# Side-chain changes in a minibinder against ferroxidase

The target is ferroxidase: MESLLTALETLVDEAADASYEVEYSSGVLTLKLGELGTYVINKQPPNKQIWLSSPTSGPKRYDYDVESGKWVYSRDGVSLGTLLEQELSSAFDKEIRFGIEPQDQGSA

The starting binder is: SQEERDAALLIQLMQAANEFEDRMEARMRAAGAGNVPERIARLSRENGRTIQRFLLAPNKRGFLEGVLARIAAQ

The predicted pose of the binder on its target:
């Protein structure tokens, strides 16, 4: 969570839009993008999952895939990092690369 | 605190959405429906919009209770 939060804080700061914010409170990370909506990300330690709500594509559950070192959504095989890069690159109309995999949940 | 309670309600809503999607997917597959992945993706987009409305709702507990009642009826 810390590396993802840091990356999102940097992204929001560079965007320089007052309606964009990132917050981590009560175990929940929220990324507010004004009219685009709000991403919600939270870890579920009992299940060993990360849960996401995307304003664009909806709720997703991610399992850690040991072989790849990525958090993967079972229905389509797309990792959390890839989904965020794809959706946020579209929203910001530029290429966005976080480098959050495999570092975020599997690397410590 | 109110923030902690709201976060718990949000997590309950996300769990309910996930479970509802699982139940609908299982029903579609058991019925032999076509295009199940696309139908679930559409349902997920709808659930995403519901979660967005929850985030803005002044009465989050009431909102959640309404959602739970609606999905239980399905």
């Amino acid at each position: 969570m810390e590396s993802l939060l840091t990356a999102l804080e940097t992204l929001v700061d560079e965007a320089a839009d007052a309606s964009y914010e990132v917050e981590y409170s009560s175990g929940v990370l929220t990324l507010k993008l004004g009219e685009l909506g709000t991403y919600v990300i939270n870890k579920q330690p009992p299940n060993k999952q990360i849960w996401l709500s995307s304003p664009t594509s909806g709720p997703k559950r991610y399992d850690y895939d040991v072989e790849s070192g990525k958090w993967v959504y079972s229905r389509d095989g797309v990792s959390l990092g890839t989904l965020l890069e794809q959706e946020l690159s579209s929203a910001f109309d530029k290429e966005i690369r976080f480098g959050i995999e495999p570092q975020d949940q599997g690397s410590a | 605190s109110q923030e902690e309670r709201d976060a718990a309600l949000l997590i309950q809503l996300m769990q309910a959405a996930n479970e509802f999607e699982d139940r609908m997917e299982a029903r579609m597959r058991a019925a032999g429906a076509g295009n199940v992945p696309e139908r679930i993706a559409r349902l997920s987009r709808e659930n995403g919009r519901t979660i967005q409305r929850f985030l803005l709702a002044p009465n989050k507990r009431g909102f959640l209770e309404g959602v739970l009642a609606r999905i239980a009826a399905q």

All structures and effects on binding described here are computed predictions, presumably reasonable guesses, and none has been measured.

## A7R + Q52K

Does the A7R + Q52K variant lose predicted affinity for the target? Yes, it does. On the binder's first helix, R7 rests against target S26 and V28, which alanine only grazes. On the second, Q52 hydrogen-bonds to the backbone of target T38 and leans on P55, whereas K52 shifts to target G37 and the E35 backbone. Losing the glutamine's fit may outweigh the new contacts. The starting binder remains the parent, the best design so far and the basis for the next.

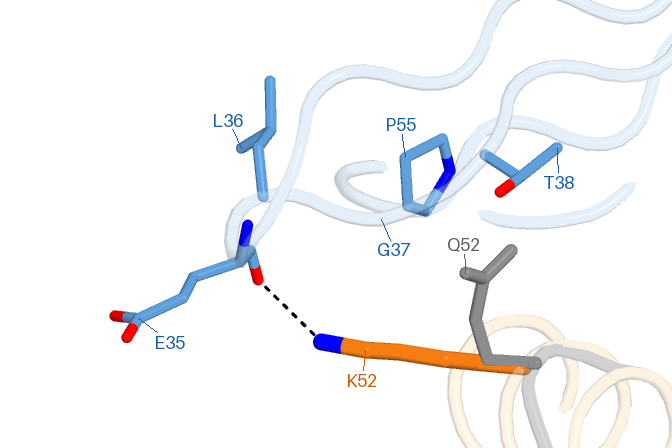
Q52K near target E35, G37, T38 and P55, with the old side chain gray, the new one orange and target residues blue. Throughout, dashed lines are the polar contacts of just the one model drawn; the text goes by what most predictions agree on, which may be fewer bonds.

## E21Q + E25S

Does E21Q + E25S strengthen modelled binding to the target? No, predicted binding gets weaker. These first-helix glutamates form salt bridges with target R75, and their neutral replacements hardly reach it. Binder S44 gains a hydrogen bond to the backbone of target S57, but binder R29 now sits near the like-charged R75. That arginine appears to need negative charge around it.

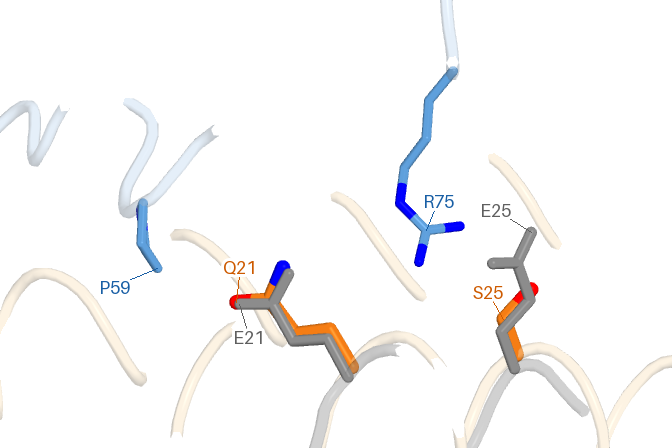
E21Q and E25S beside target P59 and R75.

## D22E + G48Q

Is D22E + G48Q expected to be a help, a hindrance or neither for binding? A large hindrance, by prediction. In the parent, D22 pairs with target R61 and R75, while G48 on the second helix lies lightly against target S54, G58 and P59. Glutamine might crowd a spot where glycine fits, but the variant cannot be placed reliably on the target, so there are no new contacts to test that idea.

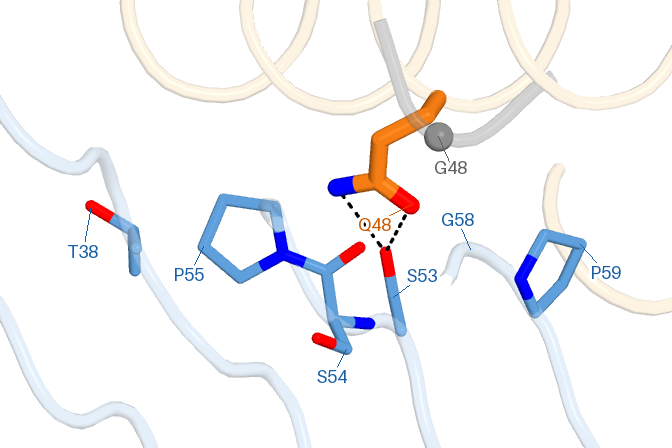
G48Q among target S53, S54, G58 and P59.

## A7L + E21R

Does A7L + E21R cost the binder predicted affinity? Yes, affinity is lost in the model. Binder L7 settles against target S25 and V28. Binder R21 hydrogen-bonds to the backbone of target P59, but replaces a salt bridge with positive charge beside target R61 and R75, and binder I40 loses its contact with R75. Repulsion is a plausible cause, though the changes are not tested separately.

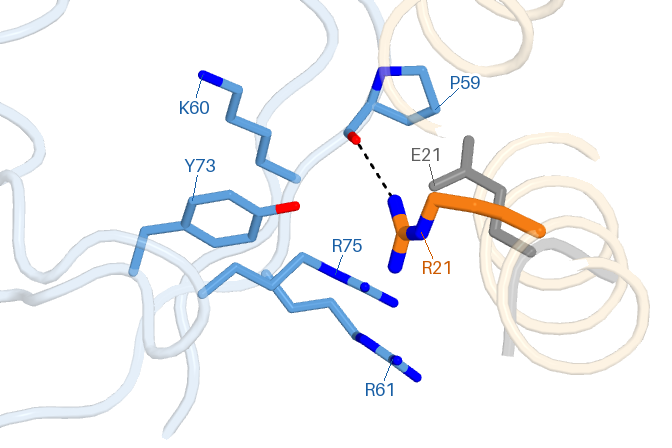
E21R with target P59, R61 and R75.

## E21D + Q52F

Is E21D + Q52F predicted to strengthen binding? No, computed binding gets much weaker. Binder D21 keeps the negative charge but seems too short to hold the salt bridge to target R75. Binder F52 lies against target G37 and T38, giving up the P55 contact, and its ring cannot replace glutamine's hydrogen bond to the T38 backbone. Each change removes a polar interaction, so either could be costly.

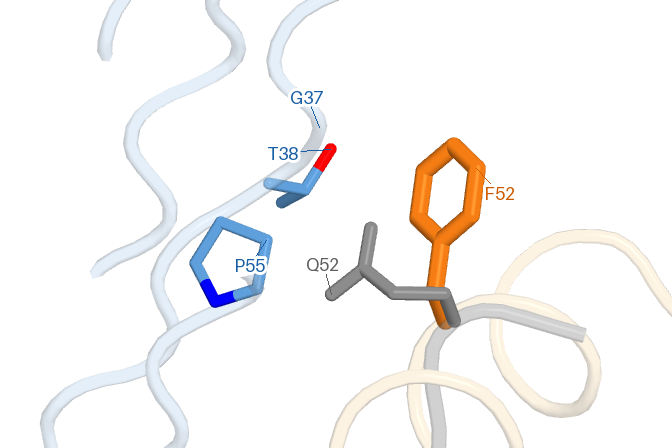
Q52F next to target G37, T38 and P55.

## E21M + I40Q

What is the predicted verdict on E21M + I40Q: a help, a hindrance or neither? A serious hindrance. The parent holds target R75 with the charge of E21 and the nonpolar surface of I40, on its second helix. This suits arginine, which has a charged tip on a hydrocarbon stem. Neither M21 nor Q40 makes much contact there, and new hydrogen bonds from binder S44 to the backbone of target S57 and P59 apparently fail to compensate.

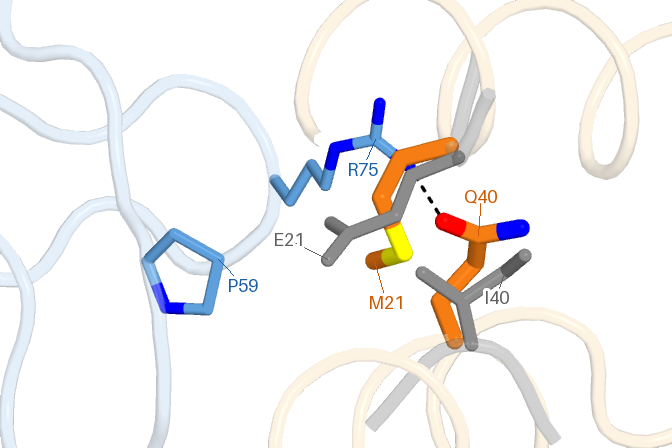
E21M and I40Q near target P59 and R75.

## N18A + E25W

Does the N18A + E25W variant lose modelled affinity? Yes, the predicted loss is large. On the first helix, A18 still touches target R61, as asparagine does. Binder W25 lies against target R75 but cannot form glutamate's salt bridge. Binder I40 and R45 also lose their respective contacts with target R75 and S57, suggesting that the disturbance spreads to the second helix.

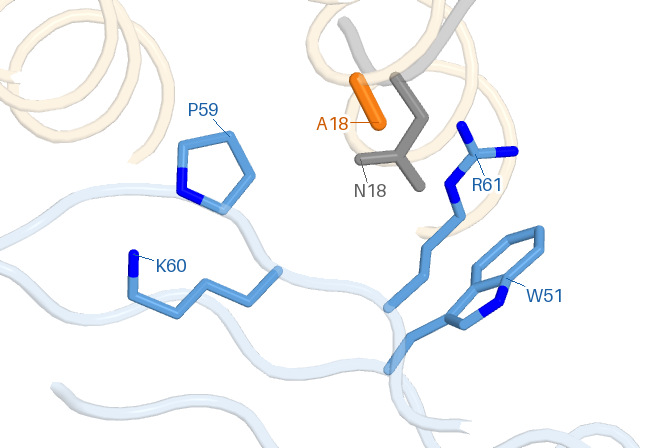
N18A facing target W51, P59, K60 and R61.

## I40L + S44D

Does I40L + S44D strengthen computed binding? No, it is predicted to weaken. Although leucine is the same size as isoleucine, it branches differently, and L40 only brushes target R75. Binder D44 approaches the target's S57 to K60 stretch, Y73 and R75 without forming a salt bridge. Binder E21 draws closer against R75, but binder R45 and I51 lose contact with target S57 and P59, respectively. The second helix probably sits less well.

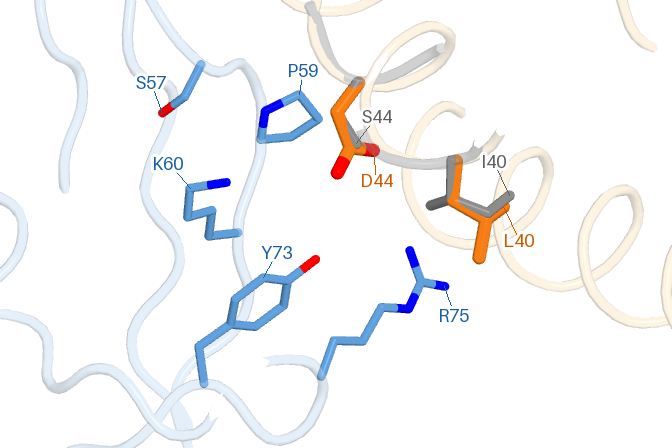
S44D and I40L with target S57, P59, K60, Y73 and R75.

## E21K + E25L

Would E21K + E25L help modelled binding, hinder it or do neither? It is predicted to hinder it greatly. The glutamates that pair with target R75 give way to a positive side chain and a nonpolar one. No dependable arrangement of the complex emerges, so the new contacts are unknown, but the result fits the idea that this patch favors acidic partners.

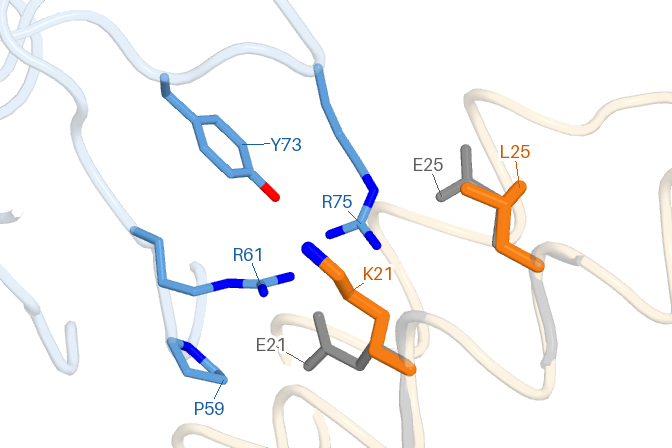
E21K and E25L, laid onto the parent's pose, near target P59, R61, Y73 and R75.

## A17V + I51S

Is the A17V + I51S variant expected to lose affinity? Yes, predicted affinity falls. On the first helix, V17 makes fuller contact with target P59 than alanine does, and binder E21 joins it. On the second, I51 covers target S53 and P59, whereas the small, polar serine scarcely reaches S53. Losing that nonpolar cover likely costs more than valine returns.

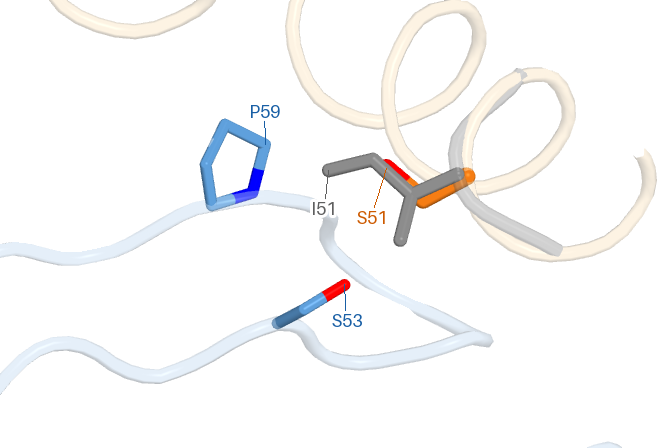
I51S opposite target S53 and P59.

## E25L + L55F

Does E25L + L55F tighten predicted binding? No, it gets weaker in the model. Binder F55, on the second helix, meets target T38 and V40 just as leucine does, so the ring finds no new partner. Binder L25 gives up the salt bridge to target R75, and binder I40 slips away from the same arginine. These losses seem the likelier cause, since every design that replaces E25 fares worse.

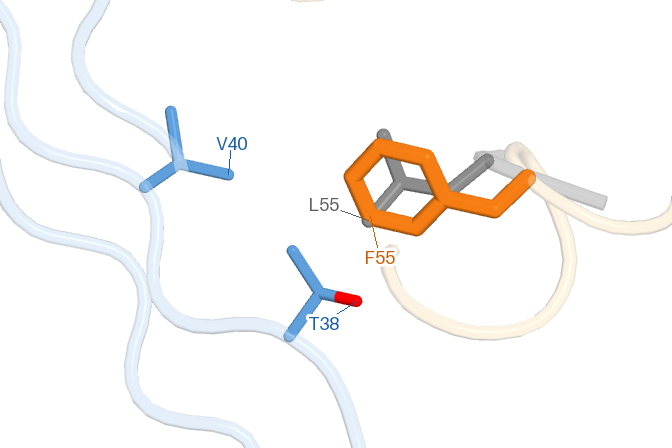
L55F against target T38 and V40.

## A7K + F20Y

What is the verdict on A7K + F20Y for computed binding: a help, a hindrance or neither? Neither, really: predicted binding stays about the same. Binder K7 forms a salt bridge with target E23, hydrogen-bonds to target S25 and touches V28. Binder position 20 has no lasting target contact with either ring. The added contacts do not explain the flat result, although exposed polar interactions often gain little over those with water. The starting binder is still the parent.

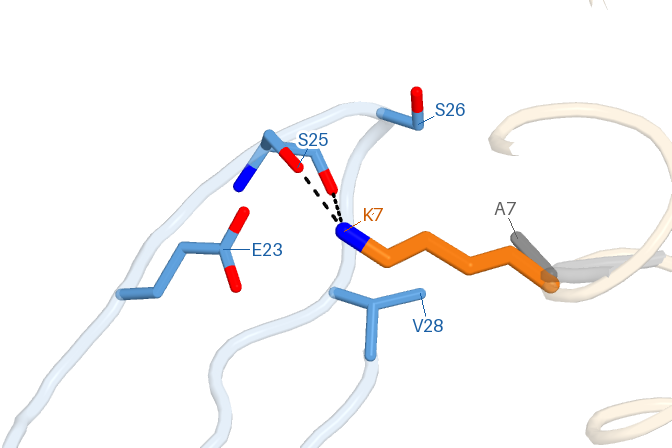
A7K with target E23, S25, S26 and V28.

## N18F + P37E

Does the N18F + P37E variant lose predicted affinity? No, it gains affinity in the model. Where binder N18 rests only on target R61, F18 spreads across W51, P59, K60 and R61, whose rings and hydrocarbon stems suit an aromatic partner. On the binder's second helix, P37 has no lasting target contact, while E37 forms a salt bridge with target R75.

There are trade-offs: binder E21 and D22 lose their bridges to R75, binder R29 comes near its positive charge, and binder M14 leaves target V40. Neither change can be credited alone, and both are carried forward in the new parent.

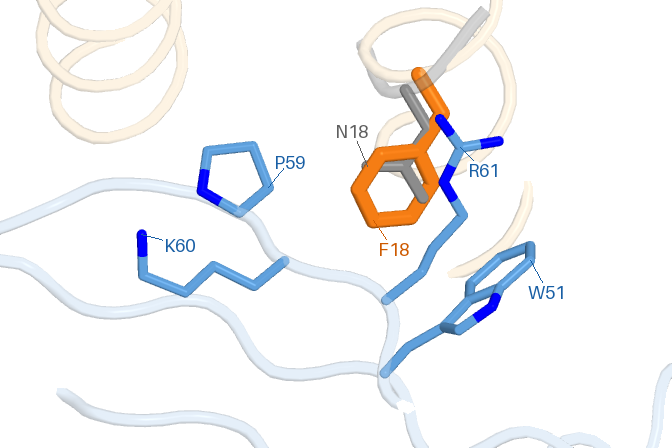
N18F facing target W51, P59, K60 and R61.

## I11L + F18Y

Does I11L + F18Y strengthen modelled binding? No, predicted binding gets far weaker. On the first helix, L11 makes firmer contact with target N42 and W51. Binder Y18 keeps phenylalanine's neighbors and adds hydrogen bonds to the backbone of target L52 and K60. Meanwhile, target R75 trades its salt bridge with binder E37 for one with D22. Burying the hydroxyl may carry a cost, but the contacts do not account for so large a drop.

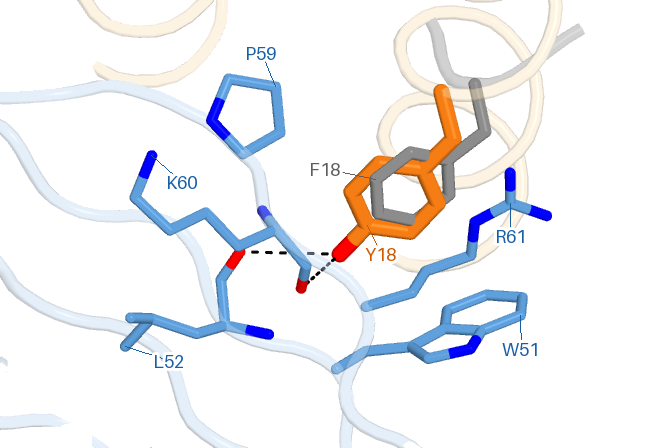
F18Y among target W51, L52, P59, K60 and R61.

## L10D + D22E

Is L10D + D22E a predicted help, a hindrance or neither? A major hindrance. Binder L10, on the first helix, makes a hydrophobic contact with target V40 that aspartate nearly abandons, and binder I51 comes away from target S53. Binder E22 preserves the salt bridge to target R61. Placing a charge beside valine is a natural suspect, but D22E appears in an earlier design with a large predicted loss and may share the blame.

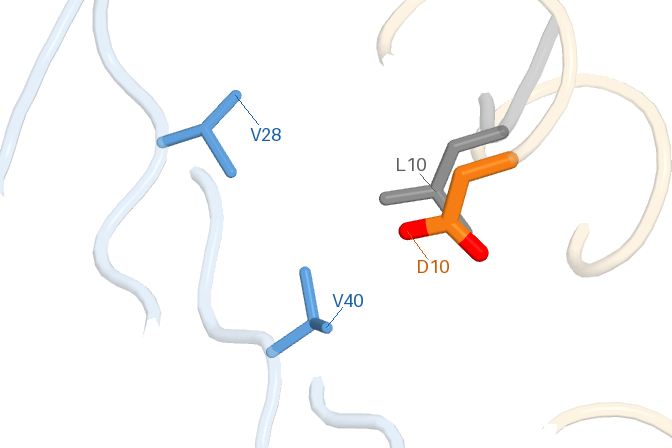
L10D near target V28 and V40.

## L10S + F18L

Does L10S + F18L lower computed affinity for the target? Yes, it is predicted to fall sharply. Binder S10, like aspartate, makes only faint contact with target V40. Binder L18 still reaches target W51, P59, K60 and R61, though without a flat aromatic face, and binder I11 gains contact with target N42. Reduced hydrophobic surface at either changed position could explain the loss.

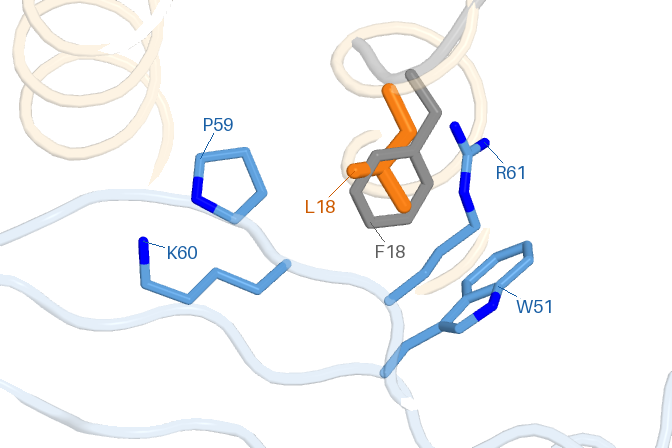
F18L beside target W51, P59, K60 and R61.

## L10F + F18H

Is L10F + F18H expected to strengthen binding? No, modelled binding gets weaker. Binder F10 keeps target V40 and adds S53, while H18 retains phenylalanine's partners with a smaller, more polar ring. Binder M14 shifts from target L52 to P59, and target R75 pairs with binder E21 and D22 instead of E37. The loss is milder than with aspartate or serine at position 10, perhaps because V40 stays covered, though the accompanying changes differ.

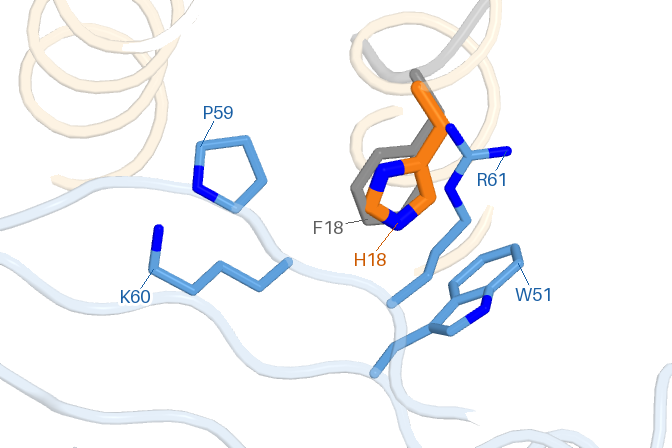
F18H with target W51, P59, K60 and R61.

## M14N + D22W

How does the prediction judge M14N + D22W: a help, a hindrance or neither? A large hindrance. Binder M14, on the first helix, lies along the target strand at W51, L52 and S53, and asparagine trades that cover for a hydrogen bond to the L52 backbone. Binder W22 leans on target R75 but forfeits the salt bridge to R61. Binder F18 also leaves target W51 and K60 for Y73. The core of the interface seems unsettled, despite new contacts from binder I11 to target N42 and W51.

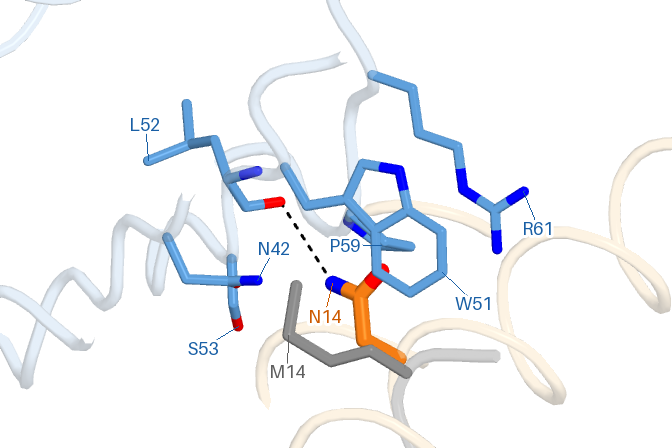
M14N near target N42, W51, L52 and S53.

## A17Y + N47F

Does the A17Y + N47F variant lose predicted affinity? No, it is computed to gain affinity. Binder Y17 presses against target P59, which alanine only skims, and F47 replaces asparagine against the same proline from the second helix. Aromatic faces pair well with proline rings, so enclosing P59 plausibly helps. Binder E21 also gains salt bridges with target R61 and R75. The share due to each change is unknown, and both are kept.

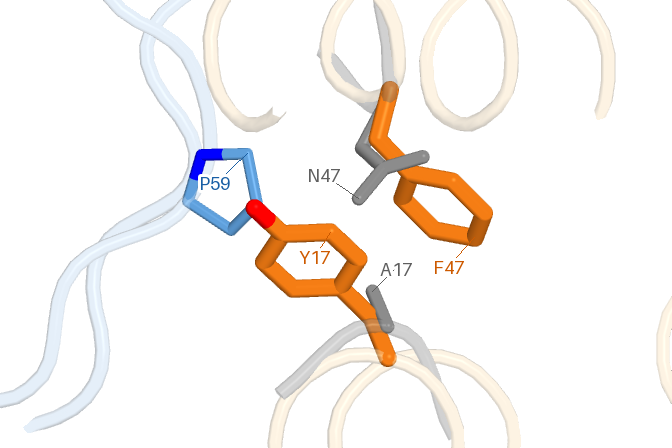
N47F and A17Y around target P59.

## N18F + P37E + A17Y + N47F

The best design overall carries these four changes and is predicted to bind far better than the starting binder, with a confidently modelled interface.

Its sequence is: SQEERDAALLIQLMQAYFEFEDRMEARMRAAGAGNVEERIARLSREFGRTIQRFLLAPNKRGFLEGVLARIAAQ

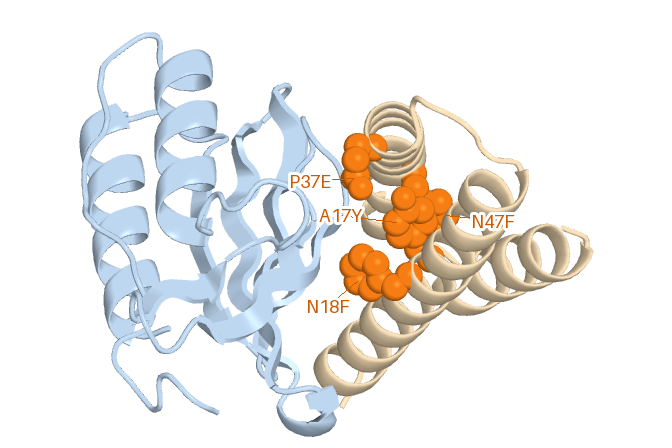
The whole final complex, with the target pale blue, the binder pale orange and the side chains of A17Y, N18F, P37E and N47F as orange spheres.

## What this target wants from a binder

The predictions favor nonpolar cover over the target's strands: binder L10 on V40, M14 along W51 to S53, and I51 on S53 and P59. They also favor aromatic rings around target P59, supplied by binder Y17, F18 and F47. At the binder's position 52, glutamine, with its hydrogen bond to the target T38 backbone, appears preferable to lysine or phenylalanine.

Around target R61 and R75, the favored binder side chains are acidic, namely E21, D22, E25 and E37, with I40 lying against R75. Reach seems to matter as well as charge, since designs that exchange glutamate and aspartate at 21 or 22 fare much worse.

Because the changes come in pairs, advice on any single position is an inference. With that caution, the predictions argue against removing or reversing the binder's negative charges near those arginines, putting small polar residues at 10, 14 or 51, replacing G48 with glutamine, or exchanging F18 for tyrosine, leucine or histidine.